# Redesigning a minibinder for a DUF1579 protein

The target was a bacterial DUF1579 domain-containing protein.

Target sequence: MKLLLSLCIVICALQTSSSANIRLLTIPLVTAQDEKTPPPPCSAEEFSQFDFWVGEWTATWSDTIHGYNTVTKPYDRCVILENFDAHPGGQLKGMSVSTYSIPHKKWKQTWVDNSGAYLDFEGGMVADSMILSRTAIGKDGNKFQQRMVWYNITHEAFDWNWQNSRDDGKTWKTAWQIRYSRK

Starting binder: MEFTEEEKEAMKFMTPKERKELLSMMKQMENFKEAIEENDDGGMFELRYESAKKHVKKLVKKVKRRR

Predicted starting complex, target first:
Amino acid sequence: MKLLLSLCIVICALQTSSSANIRLLTIPLVTAQDEKTPPPPCSAEEFSQFDFWVGEWTATWSDTIHGYNTVTKPYDRCVILENFDAHPGGQLKGMSVSTYSIPHKKWKQTWVDNSGAYLDFEGGMVADSMILSRTAIGKDGNKFQQRMVWYNITHEAFDWNWQNSRDDGKTWKTAWQIRYSRK
Amino acid sequence: MEFTEEEKEAMKFMTPKERKELLSMMKQMENFKEAIEENDDGGMFELRYESAKKHVKKLVKKVKRRR
Repeated sequence: MKLLLSLCIVICALQTSSSANIRLLTIPLVTAQDEKTPPPPCSAEEFSQFDFWVGEWTATWSDTIHGYNTVTKPYDRCVILENFDAHPGGQLKGMSVSTYSIPHKKWKQTWVDNSGAYLDFEGGMVADSMILSRTAIGKDGNKFQQRMVWYNITHEAFDWNWQNSRDDGKTWKTAWQIRYSRK
Repeated sequence: MEFTEEEKEAMKFMTPKERKELLSMMKQMENFKEAIEENDDGGMFELRYESAKKHVKKLVKKVKRRR
């Protein structure tokens, strides 16, 4: 009981020096201002999941057939920008932009090319592979699935497949396989 | 897999590497044709098919000139 009264008197004495308490509050306010640097946009760990793809690549789909792919990470590391050129091996030229969508917790990509294609994909890392997929409408009006798979990924090389599924992703048929190696 | 008469004739004079390349390209053309028939937005696989077809034609022409 006497100890509680002494504590109340100490509290009252601190309250009567309220100008000193205001000064102490001012000090934390200045310190809080110094810590007001938010992390850069696109700094979450997931934004780095496509970093293996950044670089200049030789694309090979036969012993004698190759093209090139240039992949950069512009806009403050928020975007993966691809420029694919099948020449001399083929005629296809296209580009994609990919980014990680925080609200959807998915990578999203749009692909466009010199055939007039406009394709949207979504997905992410699955174990050690990157997988982007979309639902397409077949000529019969039925849905089927398309996906790209980046796999066997090392710093120097990776494999890439385009695959289709008619059974809702239970089985996949490869339409095109490319081996990528750094130029 | 079906070959044109020109392709059949050229195959007689191909090296093992050239024959392997022809068969690889013909297999890819079959896969691209299936993708076109399923639905090829814009014609991306039509471009791939035509590119493979041009490569086969170049290979056959190369073999014929060597005869």

All structures and outcomes here were computed, not measured.

1. The first step combined E37L+N39D+L47Y. In the starting binder, E37 grazed target K139, N39 hydrogen-bonded to the backbone of target I137, and L47 rested against target L92, N114 and S115. Predicted affinity fell sharply. The variant could not be placed reliably on the target, and no single change could be blamed. The starting binder remained the template, the best design so far on which each step builds.

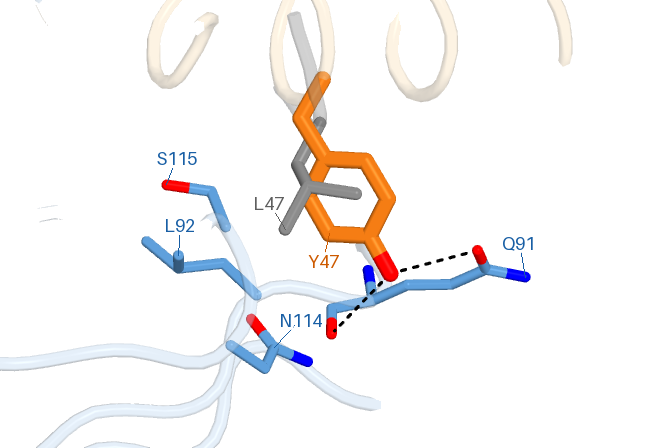
L47Y, with the old side chain in gray, the new one in orange, and target Q91, L92, N114 and S115 in blue. Here and below, any dashes link polar atoms that lie close in one sampled model; the text follows the consensus of the predictions, so the two can differ.

2. Next came F32M+E34R+N39F. Binder F32 had leaned on target W176, E34 had formed a salt bridge with target K173, and N39 had touched target I137, G138 and F144. The variant was predicted to bind much less strongly. F39 reached target F144, N164 and R166, but M32 only skimmed the surface and R34 found no steady partner. Losing aromatic packing and a charge pair may both have contributed.

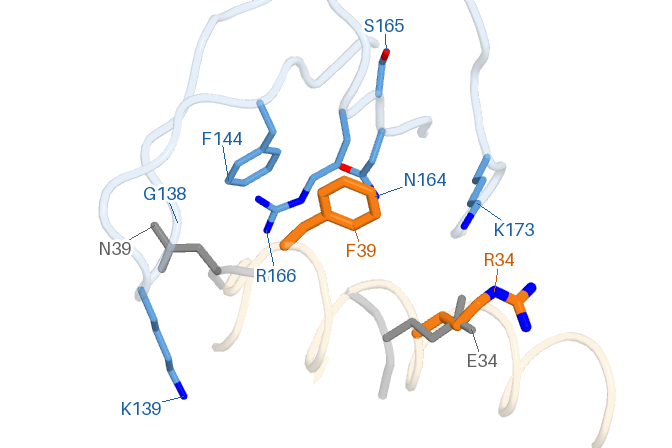
N39F and E34R, with target K139, F144, N164, R166 and K173.

3. K54A shortened a lysine on the binder's third helix that only brushed target Q91. In the prediction, it appeared to impair binding severely. A54 made no lasting contact, and hydrogen bonds to target W61 and S62 disappeared elsewhere. The lysine's slight contact did not explain so large an effect.

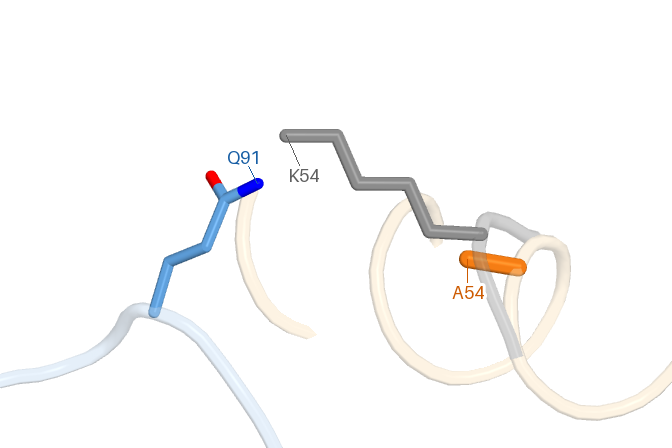
K54A, with target Q91.

4. E37M replaced a glutamate near the end of the binder's second helix, in light contact with target K139. The variant's modelled binding underperformed the template's. M37 touched that lysine just as lightly, but binder E38 lost its salt bridge to target R166, and binder N39 its bond to target I137. The cost may have come from unsettling these neighbours.

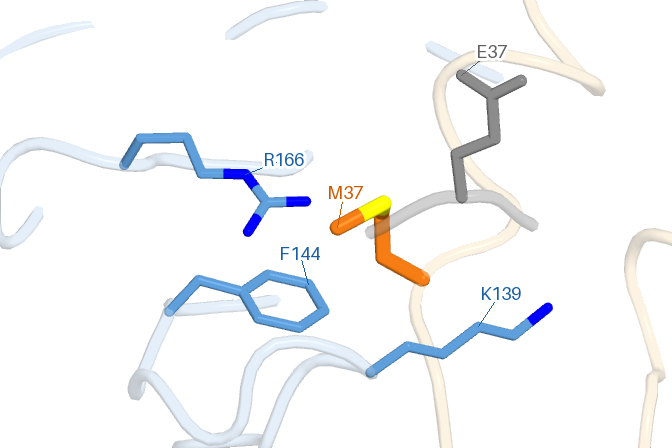
E37M, with target K139, F144 and R166.

5. D41E lengthened an acidic residue in the binder's loop that lay against target L119 and paired with target R134. The change boosted predicted affinity and became part of the template. E41 kept the same partners, while binder M44 traded target L92 for L119. The extra methylene perhaps let the salt bridge form more comfortably.

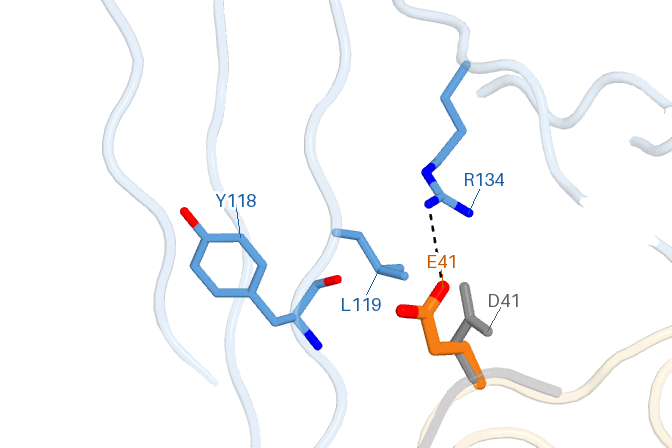
D41E, with target Y118, L119 and R134.

6. A35E put a charge on the second helix, where alanine had just reached target N164 and A175. Computed affinity was reduced. E35 hydrogen-bonded to target N164, but binder E38 lost its own bond to that residue, and binder N39 lost its bond to target I137. The larger side chain seemed to displace existing interactions.

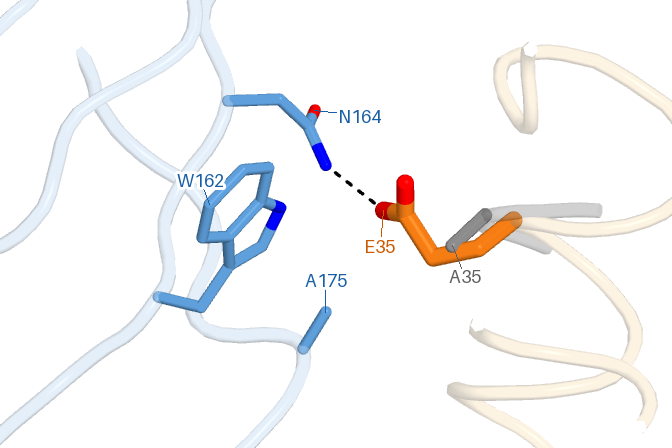
A35E, with target W162, N164 and A175.

7. D40A trimmed a binder loop residue with no regular partner on the target. The variant probably bound less strongly, according to the prediction. The backbone of A40 bonded to that of target I137, while binder N39 let go of it. The aspartate may have helped shape the loop without touching the target itself.

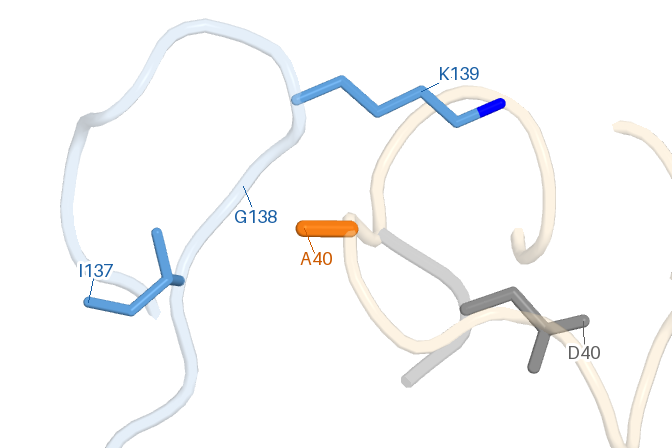
D40A, with the old binder overlaid on the new pose beside target I137, G138 and K139.

8. F45Y added a hydroxyl to a third-helix ring that sat against target W162 and A175. This appeared to weaken modelled binding greatly. Y45 gained a hydrogen bond to target W162, but the bonds from binder E38 to target N164 and from binder N39 to target I137 vanished. The site plausibly had too little room for the added polar group.

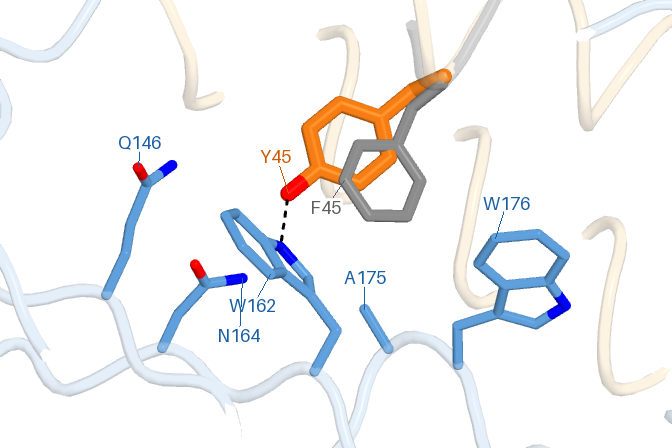
F45Y, with target Q146, W162, N164, A175 and W176.

9. Q28L+E34Y+G43L altered the second helix and the loop. Binder Q28 had bonded to the backbone of target W61, E34 had paired with target K173, and G43 had grazed target S115. Expected affinity dropped steeply. No trustworthy pose emerged, so lost polar contacts and a less flexible loop were only possible explanations.

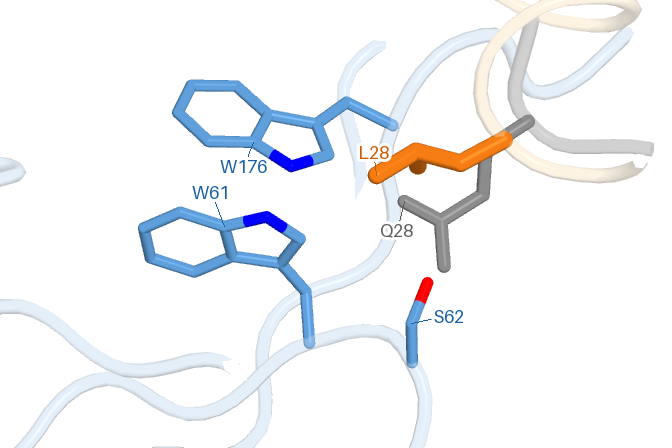
Q28L, with target W61, S62 and W176.

10. E38L replaced a well-connected binder glutamate. Its side chain had touched target F144, hydrogen-bonded to N164 and formed a salt bridge with R166, while its backbone bonded to target K139. The variant outperformed the template in predicted binding and took its place. L38 kept the backbone bond and nestled against target F144, N164 and R166. Nonpolar packing beside an aromatic ring was apparently worth more than the polar bonds, which carry a cost for shedding water.

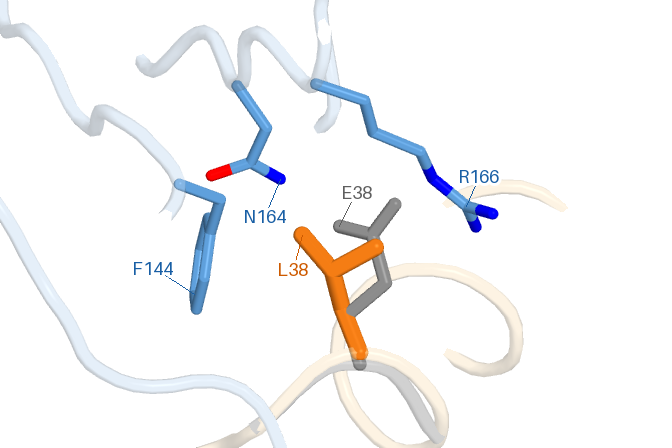
E38L, with target F144, N164 and R166.

11. N31L made a second-helix residue lying against target A175 hydrophobic. The change badly compromised predicted affinity. L31 still touched only that alanine, and farther away binder E21 lost its hydrogen bonds to target S62 and T64. The helix may have shifted, but the local contacts offered no clear reason.

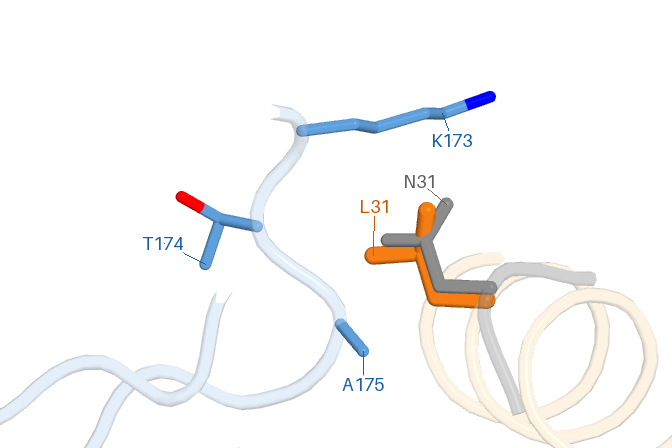
N31L, with target K173, T174 and A175.

12. L38W+F45V+E50N followed. Binder L38 had covered target F144, N164 and R166, F45 had met target W162 and A175, and E50 had brushed target Q91. Modelled affinity declined. W38 extended its reach to target S165, but neither V45 nor N50 held a contact. Losing the ring at position 45 was a plausible cause, though this step did not isolate it.

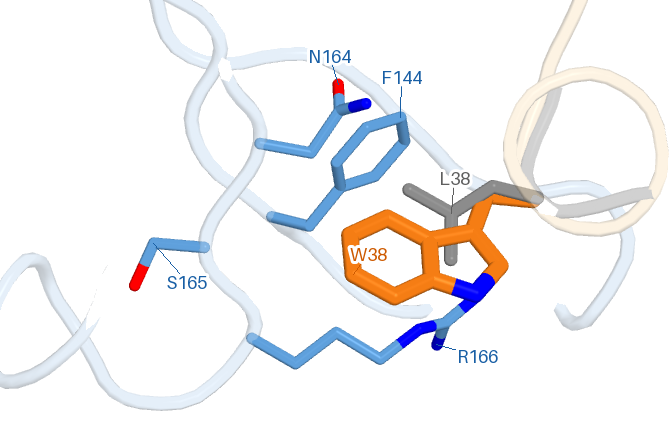
L38W, with target F144, N164, S165 and R166.

13. E21M+L38H+K54L changed the same leucine, along with binder E21, which bonded to target S62 and T64, and binder K54, which skimmed target Q91. The variant was expected to bind far more weakly. H38 hydrogen-bonded to target R166 but no longer lay against N164, M21 lost the glutamate's bonds, and L54 had no stable contact. Any of these could have mattered, and removing K54 alone had already proved costly.

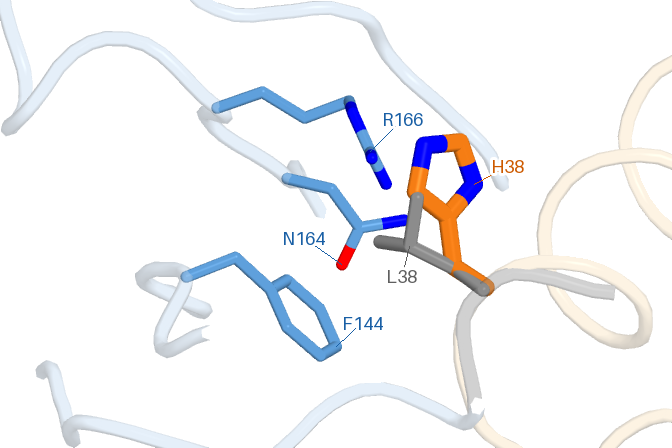
L38H, with target F144, N164 and R166.

14. S24A+R48M+A52E spanned the second and third helices. Binder S24 had grazed target W61 and S62, R48 had leaned on target W176, and A52 had lacked a steady partner. The combination appeared to improve computed binding and became the template. A24 settled against target S62, M48 spread across target W61, A86, G90, L92 and W176, and E52 hydrogen-bonded to target W61 and S62. Filling a largely nonpolar patch while bonding at its edge likely helped, but the credit could not be divided.

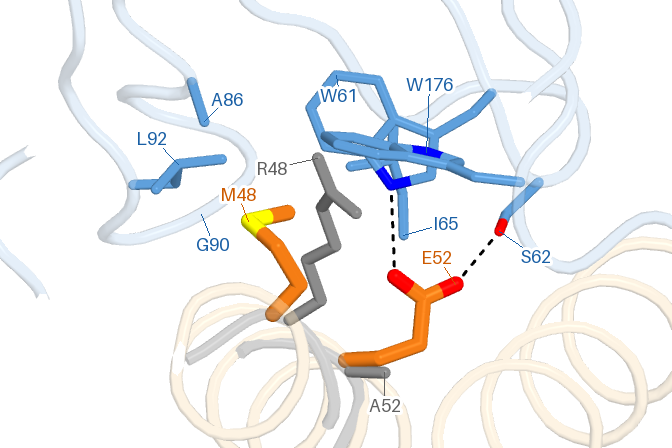
R48M and A52E, with target W61, S62, A86, G90, L92 and W176.

15. E21S shortened a binder glutamate that now rested on target T64, close to the like charge of target D63. The variant's predicted binding roughly paralleled the template's, so the change was not kept. S21 hydrogen-bonded to target D63. Any relief from charge repulsion may have been offset by lost packing.

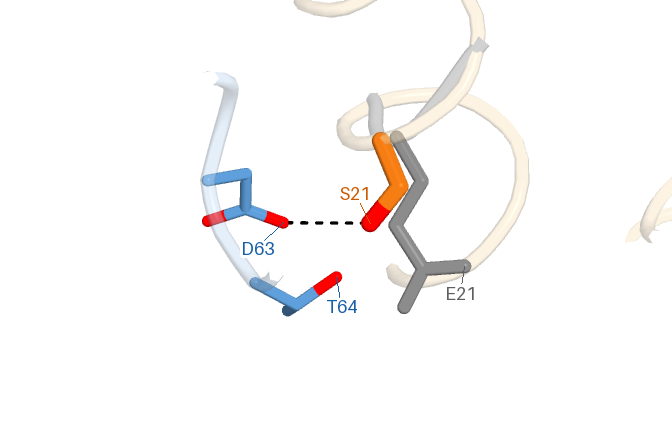
E21S, with target D63 and T64.

16. H55Q replaced a third-helix histidine that touched target I65 and bonded to the backbone of target G89. The change left predicted affinity about the same, and the template stood. Q55 kept those interactions and added a bond to the backbone of target P88, while binder M44 lost some packing. The gain and loss may have cancelled.

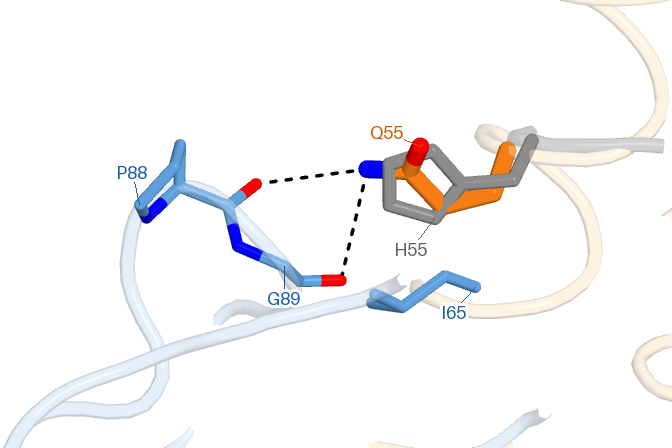
H55Q, with target I65, P88 and G89.

The best design came from step 14. It carried S24A+E38L+D41E+R48M+A52E, had a confidently modelled interface, and was predicted to bind far better than the starting binder.

Final binder: MEFTEEEKEAMKFMTPKERKELLAMMKQMENFKEAIELNDEGGMFELMYESEKKHVKKLVKKVKRRR

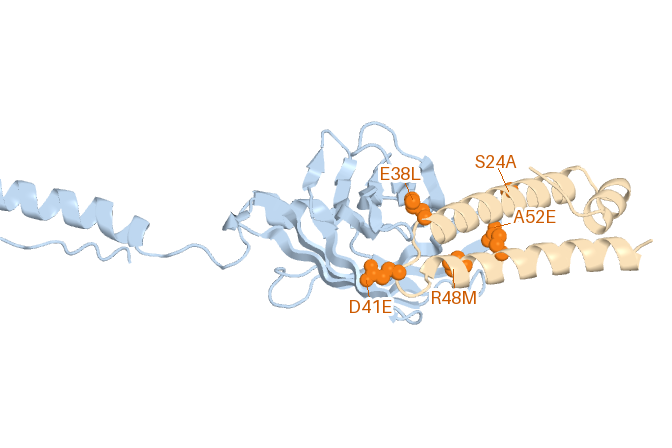
The final complex, with the target in pale blue, the binder in pale orange, and side chains that differ from the start as orange spheres.

Against this target, the predictions favored a nonpolar core: binder F32, M44, F45, L47 and M48 over target W61, L92, W162 and W176. They also preferred leucine to glutamate at binder position 38, beside target F144, and glutamate to aspartate at 41, opposite target R134. Polar contacts surrounded the core, with binder K20 and E34 pairing with target D63 and K173, binder N39 bonding to the backbone of target I137, and binder E52 to target W61 and S62. The binder's A24, M48 and E52 were supported only as a group, while positions 21 and 55 tolerated serine and glutamine, respectively.

The predictions disfavored tyrosine at binder position 45, leucine at 31, glutamate at 35, methionine at 37, and alanine at 40 or 54. Several of these changes added a hydrogen bond while breaking others, or removed a residue that hardly met the target. The favored designs added packing while keeping the binder's loop anchored to the target backbone at I137.